# A nanobody against an HrpA C-terminal domain protein

The target is an RNA helicase HrpA C-terminal domain-containing protein, possibly represented here by a single domain. The binder is a nanobody.

Target sequence: MGTVLERHHAIRKRTGGSVSLAMVNALSDIREQLDGLVYPGFVSATPADRLEELPRYLAGIERRLDRLEREPGRDAEPHRAVRRWWERYLERRAQHERKGVNDPALAHFRWLVEEYRISQFAQDLGTRERVSERRLAEAWDEVR

Starting design: EVQLVESGGGLVQAGGSLRLSCVASGIDISSLTMAWYRQPPGNERDWVATISSSGADYADSVKGRFTVSRDNAKNTLYLQMNSLEPEDTATYYCWDNGEDIWGQGTLVTVSS

Co-folded model of the target and the binder:
């Protein structure tokens, strides 16, 4: 828990200053991810097995920021690759919320996208489960 | 059917070089994210290098010694390994992010 809050604070400092227009999309995506991981009430709302993974997901954000600062031109492709799946999740979540549907497959898919971010931005940290475009497609097919 | 076939492994003395090849069929690798992994004897499979359309990344243990590249005309991924050390002894696998396909692996043995 202390590590999660420390990394959250550090990431907010790195993303809070003046930024170039070229970096705005990447930083916006990072802040959206951060706010989806650490927010009021996240400890009770996060599955116990994923709470253990939050330090690794936040370290992944730090690795993405490190590369973004050194090689900003390399962020757009992996950002787009992840965003394609994340936007599907957001749309389906909104549909399920309107219909009162609770789908464990969608809940799992949400966290598989976090593993995919690790594979795309911070592969040296490793993933907890196999993740690839094919695996995401298979997991998506299970979603109602 | 998508298939990846590694080759180029063998026995080499420390300080030597090898180039591994991974020939793909059934998929065009030109813009795909692909990677090399290795499995040392008795150990888990470790990430070595990744290539994508935006560049390449390397594990710290191989940075500066290994280079990943591809030849799109031959649909082939390469791993150039220089300054080999006994700790580089492993079975090397190529992997494709799109289809989640692995090759059979090619054994590299680095003797002291």
């Amino acid at each position: 828990m202390g590590t999660v809050l420390e990394r959250h604070h550090a990431i907010r400092k790195r993303t809070g200053g003046s930024v170039s227009l070229a970096m705005v999309n990447a930083l916006s995506d990072i802040r959206e991810q951060l706010d989806g991981l650490v927010y009021p009430g996240f400890v009770s709302a996060t599955p116990a097995d994923r709470l253990e993974e939050l330090p690794r997901y936040l370290a992944g954000i730090e690795r993405r920021l490190d590369r973004l600062e050194r090689e900003p031109g390399r962020d757009a492709e992996p950002h787009r690759a992840v965003r394609r799946w994340w936007e599907r999740y957001l749309e389906r979540r909104a549909q399920h919320e309107r219909k009162g549907v609770n789908d464990p497959a969608l809940a799992h898919f949400r966290w598989l996208v976090e593993e995919y971010r690790i594979s795309q931005f911070a592969q040296d940290l490793g993933t907890r489960e196999r993740v690839s475009e094919r695996r995401l497609a298979e997991a998506w097919d299970e979603v109602r | 059917e998508v298939q990846l076939v590694e080759s180029g492994g063998g026995l080499v003395q420390a300080g030597g070089s090898l180039r591994l090849s991974c020939v793909a069929s059934g998929i065009d690798i030109s813009s795909l994210t692909m990677a090399w992994y290795r499995q040392p004897p008795g150990n888990e499979r470790d990430w070595v290098a990744t290539i994508s359309s935006s560049g390449a990344d390397y594990a710290d243990s191989v940075k500066g010694r290994f280079t990943v590249s591809r030849d799109n005309a031959k649909n082939t991924l390469y791993l150039q390994m220089n300054s080999l050390e006994p700790e580089d002894t492993a079975t090397y696998y190529c992997w494709d992010n799109g289809e989640d396909i692995w090759g059979q692996g090619t054994l590299v043995t680095v003797s002291s």

Numbering runs sequentially along each chain, without an antibody scheme. All structures and binding changes here are computed from predicted interfaces, not measured.

The starting design sits on the target in three places. In its CDR2 loop, Ser53 and Ser54 hydrogen-bond to the target's Glu77, while Asp57 forms salt bridges with the target's Arg67 and Arg74. Nearby, the binder's Tyr37, Trp47 and Thr50 gather around the target's Gln123. Finally, the CDR3 loop follows the target from Arg130 to Arg134, making backbone hydrogen bonds and salt bridges.

Each candidate adds one mutation to the baseline, the best design so far, and is compared with it.

## The acidic end of CDR3

The first candidate puts glutamate in place of the binder's Asp100, which forms a salt bridge with the target's Arg130 and rests against Ser132. The change seems to hurt predicted binding badly, and the baseline stays. No reliable bound structure emerges. Both side chains are negative, so the likely difficulty is fitting glutamate's extra methylene group.

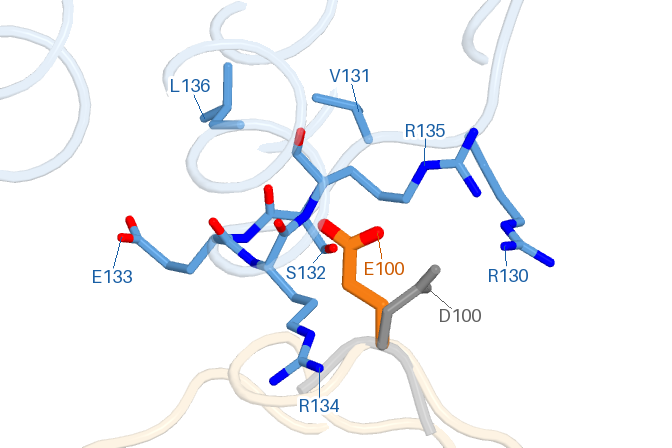
Glutamate (orange) in place of Asp100 (gray), laid onto the baseline's pose beside target residues Arg130 to Leu136 (blue). Throughout, dashed lines are the polar contacts of just the one model drawn; some don't hold up in repeat predictions, and the text doesn't count them.

Next comes tyrosine in place of the binder's Glu99, the salt-bridge partner of the target's Arg134. In this model, the mutation appears to leave the binder far worse at binding the target, so it is dropped. The model cannot place the binder with confidence. A neutral ring presumably cannot substitute for a carboxylate positioned to meet the arginine.

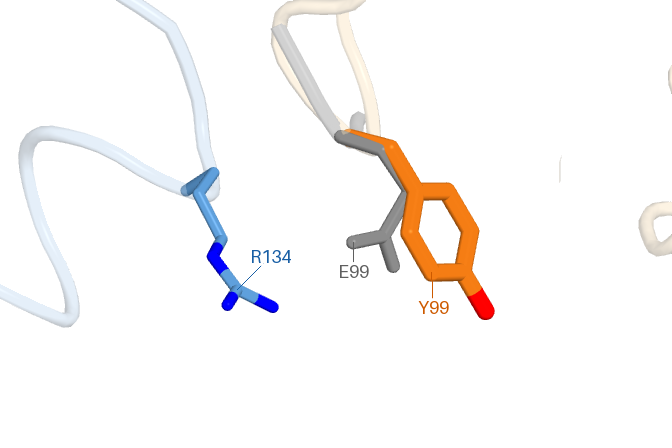
Tyrosine in place of Glu99, laid onto the baseline's pose beside the target's Arg134.

## Around the target's Arg74 and Arg134

In CDR2, asparagine goes in place of Gly55, which only grazes the target's Arg74. Under this mutation, predicted binding is essentially unaffected, and glycine stays. Asn55 lies against Arg74 and hydrogen-bonds to its side chain and backbone, while the binder's Ser52 and Ser53 gain bonds to the target's Glu77. However, the binder's Ser54 loses its backbone bond to Arg74, and its Asp60 comes near the target's like-charged Asp124. The gains and costs may simply cancel.

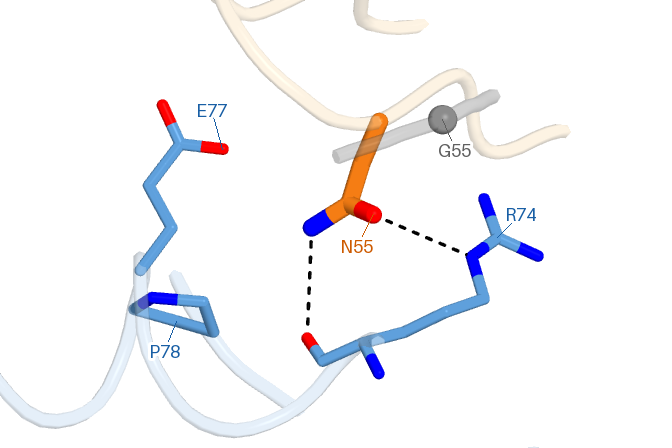
Asparagine in place of Gly55, with the target's Arg74, Glu77 and Pro78.

Back in CDR3, aspartate in place of Glu99 shortens the side chain that pairs with the target's Arg134. The change seems to hurt greatly in the prediction and is discarded. The bound arrangement is uncertain. Taken with the tyrosine result, this suggests that the position needs both a negative charge and glutamate's reach.

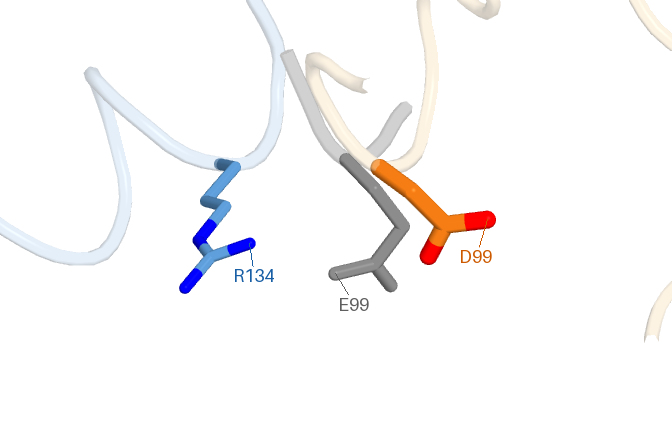
Aspartate in place of Glu99, with the target's Arg134.

One residue earlier, tyrosine goes in place of Gly98, whose backbone hydrogen-bonds to the backbone of the target's Arg134. In this model, the mutation appears to leave the binder better at binding the target, and this candidate becomes the baseline. The backbone bond survives, and the new side chain packs against the target's Glu133. The gain probably comes from covering a surface that glycine, having no side chain, leaves bare.

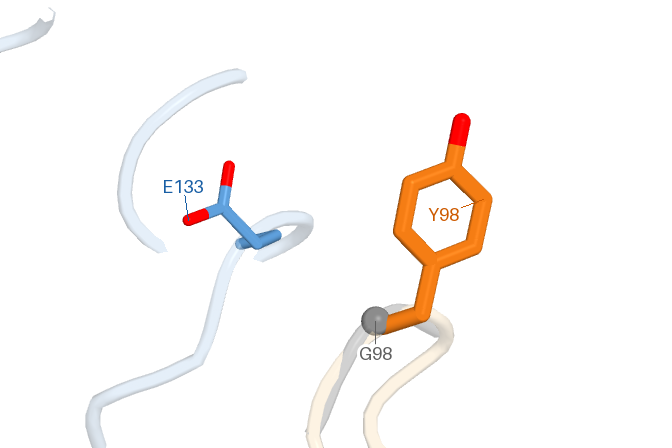
Tyrosine in place of Gly98, with the target's Glu133.

## CDR2 beside the target's Glu77

With Tyr98 carried forward, the next candidate has arginine in place of the binder's Ser52, which has only a glancing contact with the target's Glu77. Under this mutation, predicted binding is far worse, and serine stays. Arg52 makes no salt bridge with Glu77. It reaches over to pack against and hydrogen-bond with the target's Gln120, also bonding to the backbone there and at Ser119. These contacts do not explain the loss, though fitting a long, charged side chain here may be costly.

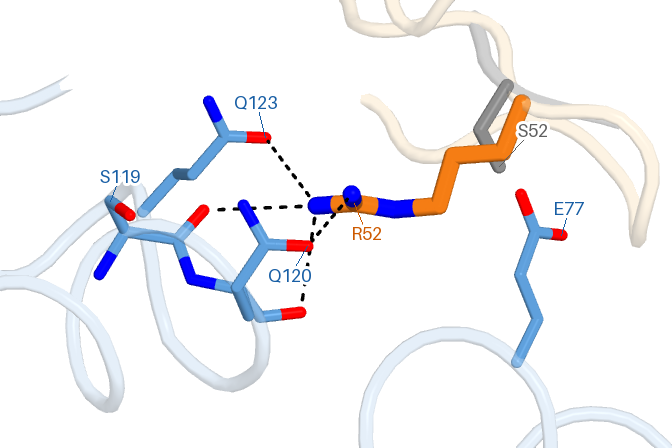
Arginine in place of Ser52, with the target's Glu77, Ser119, Gln120 and Gln123.

Glycine then goes in place of the binder's Ser54. In the baseline, this serine's backbone bonds to the target's Arg74 and Glu77, and its side chain touches and hydrogen-bonds to Glu77. The change seems to hurt predicted binding and is not kept. Gly54 retains only the backbone bond to Arg74, and the binder's Ala56 loses its own backbone bond to that arginine. Losing the hold on Glu77 is the likely cause, since a serine hydroxyl is a good donor to a carboxylate.

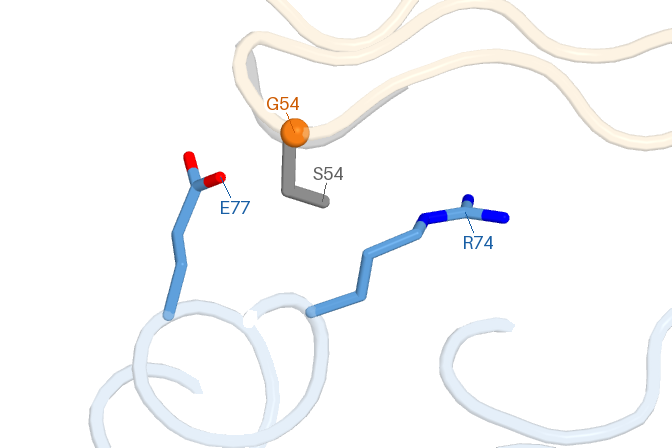
Glycine in place of Ser54, with the target's Arg74 and Glu77.

## CDR3 along the target's Arg130 to Arg134

The next mutation is tyrosine in place of the binder's Asn97, which hydrogen-bonds to the target's Tyr116 and pairs backbone to backbone with Glu133. In this model, it appears to leave the binder much worse at binding the target, so asparagine stays. No dependable pose is found. A large ring may not fit where the compact amide sits, and shifting the loop would threaten its backbone pairing too.

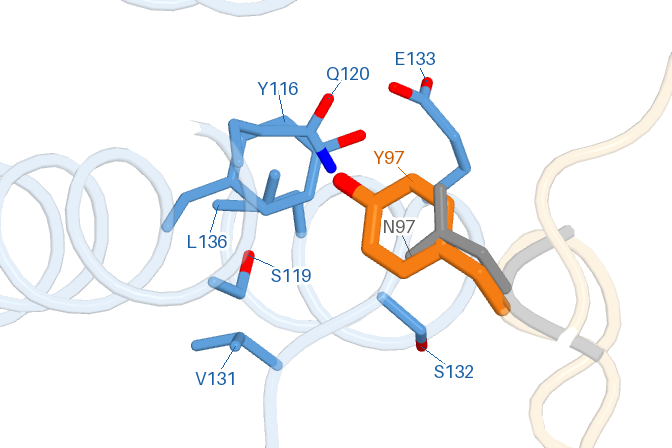
Tyrosine in place of Asn97, laid onto the baseline's pose among target residues including Tyr116, Gln120 and Glu133.

Valine in place of the binder's Asp100 revisits the residue that pairs with the target's Arg130 and leans on Ser132. Under this mutation, predicted binding is far worse, and the baseline is unchanged. The model settles on no trustworthy complex. Valine cannot form the salt bridge, and its branched, hydrophobic shape probably fits poorly among these polar neighbours.

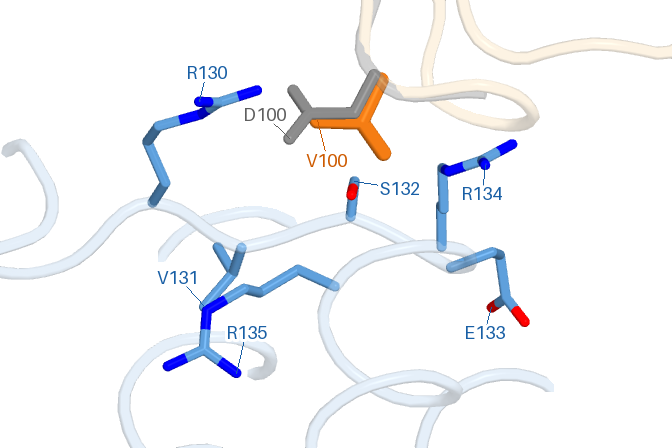
Valine in place of Asp100, laid onto the baseline's pose beside target residues Arg130 to Arg135.

## The polar side chains of CDR2

Threonine in place of the binder's Ser53 adds a methyl group to a residue that hydrogen-bonds to the target's Glu77. The change seems to do next to nothing to predicted binding, so serine remains. Thr53 makes the same bond. Apparently the shared hydroxyl does the work, and there is room for the methyl.

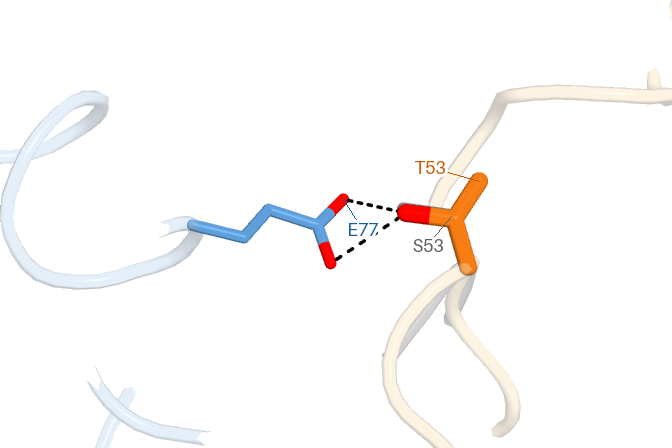
Threonine in place of Ser53, with the target's Glu77.

Further along, glycine goes in place of the binder's Asp57, which forms salt bridges with the target's Arg67 and Arg74. In this model, the mutation appears to leave the binder far worse at binding the target, and it is set aside. Gly57 merely brushes Arg74, and the binder's Ser54 loses its backbone bond to that residue. The aspartate probably anchors the loop by offering a negative charge to both arginines at once.

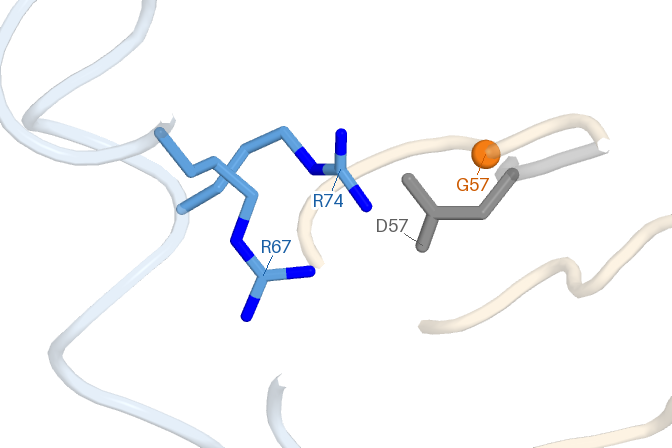
Glycine in place of Asp57, with the target's Arg67 and Arg74.

Another candidate puts arginine in place of the binder's Ser53, the hydrogen-bond partner of the target's Glu77. Under this mutation, predicted binding is much worse, and serine again stays. The binder's placement becomes uncertain. Opposite charges help only when the geometry lets them meet, and a spot that accepts serine or threonine may be too close to the target for arginine.

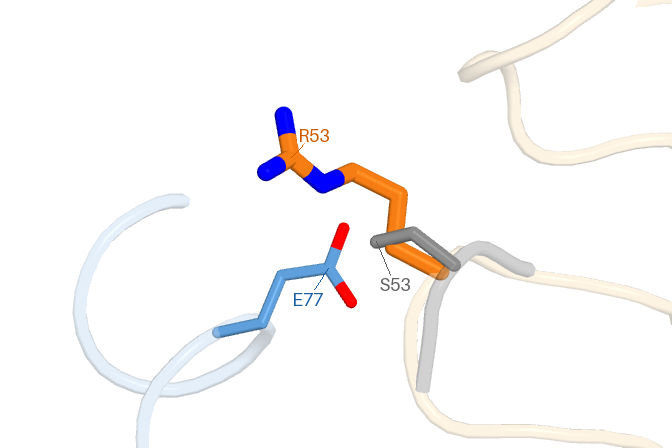
Arginine in place of Ser53, laid onto the baseline's pose beside the target's Glu77.

## CDR3 and the neighbourhood of the target's Gln123

Phenylalanine in place of the binder's Tyr98 removes the hydroxyl from the ring lying on the target's Glu133, at a residue whose backbone bonds to Arg134. The change seems to make no real difference to predicted binding, and tyrosine stays. Phe98 keeps both contacts, which suggests that the hydroxyl contributes little.

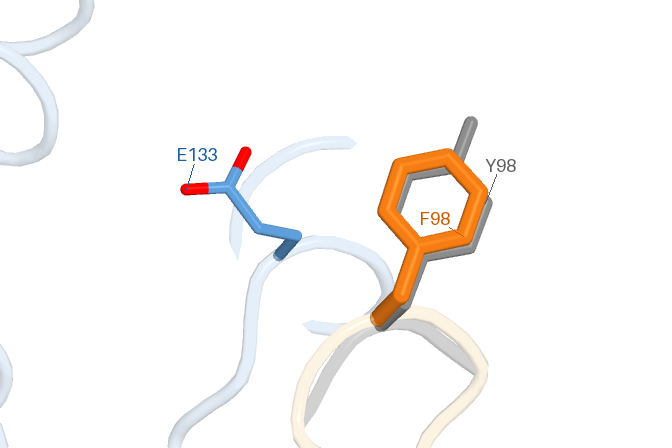
Phenylalanine in place of Tyr98, with the target's Glu133.

Near the base of CDR3, tyrosine goes in place of Trp95, which in the current baseline only skims the target's Val131 and Ser132. In this model, the mutation appears to leave the binder far worse at binding the target, so tryptophan is retained. No confident structure results. Such light contacts do not account for so large a loss, but the tryptophan may support the shape of the loop itself.

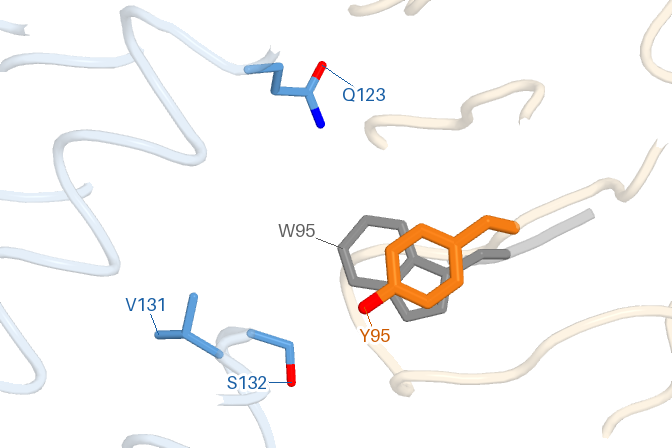
Tyrosine in place of Trp95, with the target's Gln123, Val131 and Ser132.

At the start of CDR2, serine goes in place of Thr50, which hydrogen-bonds to the target's Gln123. Under this mutation, predicted binding is far worse, and threonine stays. The model gives no reliable arrangement to inspect. Serine still has a hydroxyl, so threonine's methyl may matter here, perhaps by orienting that hydroxyl or filling space within the binder.

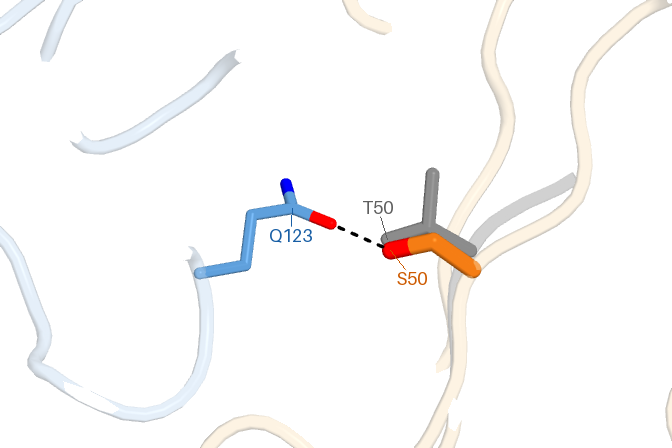
Serine in place of Thr50, with the target's Gln123.

Glutamine in place of the binder's Tyr98 returns to the residue that covers the target's Glu133 and shares a backbone bond with Arg134. The change seems to help predicted binding, and this candidate becomes the baseline. Gln98 keeps both contacts, while the binder's Ala56 loses its backbone bond to the target's Arg74. The contacts do not explain the gain. An aromatic ring is evidently unnecessary, and a flexible, polar side chain may suit the charged surface better.

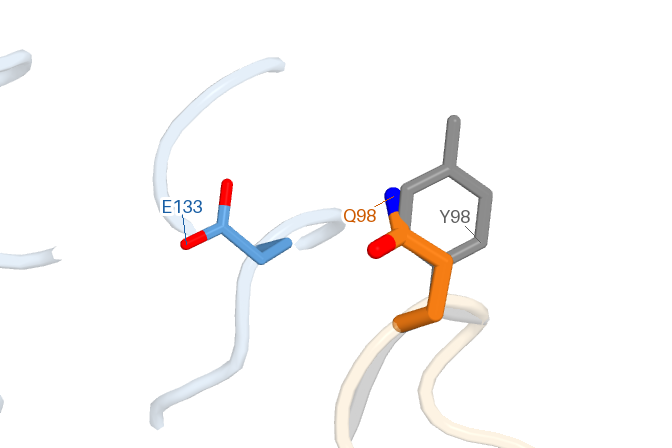
Glutamine in place of Tyr98, with the target's Glu133.

With Gln98 carried forward, glycine goes in place of the binder's Asp100, which now packs against the target's Arg130, Ser132 and Arg134 and keeps its salt bridge to Arg130. In this model, the mutation appears to leave the binder worse at binding the target, and aspartate stays. Gly100 offers only a backbone bond to Arg130. The binder's Asn97 gains a bond to the target's Gln120, but its Tyr37 loses the bond to Gln123, and its Asp57 approaches the target's like-charged Glu71. The milder loss than with glutamate or valine, though from a different baseline, suggests that an ill-fitting side chain costs more here than none.

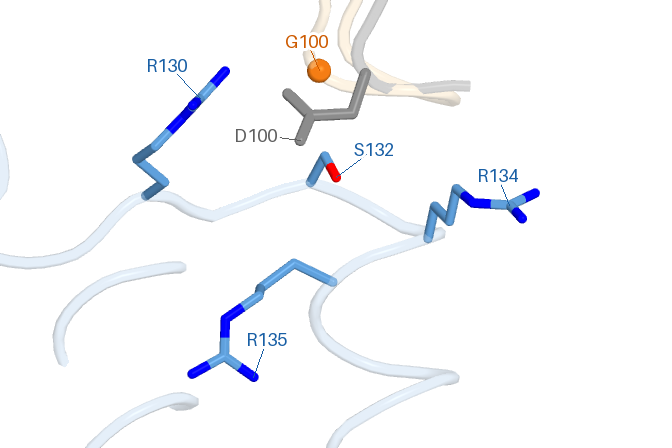
Glycine in place of Asp100, with the target's Arg130, Ser132, Arg134 and Arg135.

## The whole interface

The best design overall differs from the start only by glutamine in place of Gly98. Its predicted binding is far better than the starting design's, and its interface is modelled with confidence.

Final design: EVQLVESGGGLVQAGGSLRLSCVASGIDISSLTMAWYRQPPGNERDWVATISSSGADYADSVKGRFTVSRDNAKNTLYLQMNSLEPEDTATYYCWDNQEDIWGQGTLVTVSS

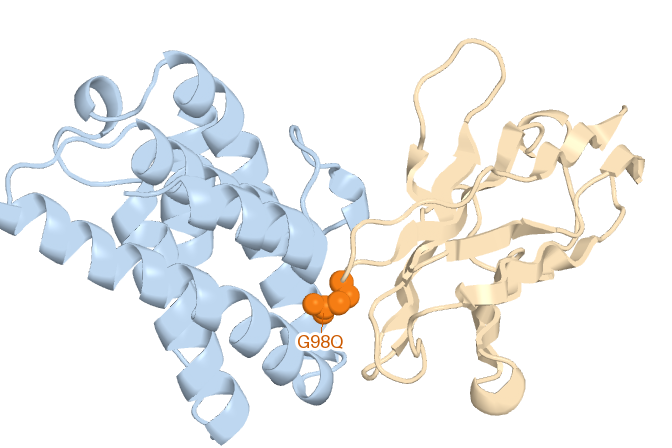
The final complex, with the target in pale blue, the binder in pale orange and the altered side chain, Gln98, as orange spheres.

The predictions favor a binder that meets the target's arginines with acids of the right length: Asp57 for Arg67 and Arg74, Glu99 for Arg134, and Asp100 for Arg130. In CDR3, they favor a compact Asn97 bonded to the target's Tyr116, with the backbone paired to Glu133 and Arg134. Binder position 98 does best with a side chain lying on the target's Glu133, glutamine more so than an aromatic ring.

Facing the target's Glu77, the predictions favor small hydroxyl side chains: serine or threonine at binder position 53 and serine at 54. They also favor keeping the binder's Thr50 and Trp95, although neither is a prominent contact in the final model. The binder's Tyr37 and Trp47 meet the target's Gln123 but remain untested by mutation.

The mutations the predictions argue against are arginine at binder positions 52 or 53, a bulky ring at 97, removal of any of the three acids, and swaps between aspartate and glutamate at 99 or 100.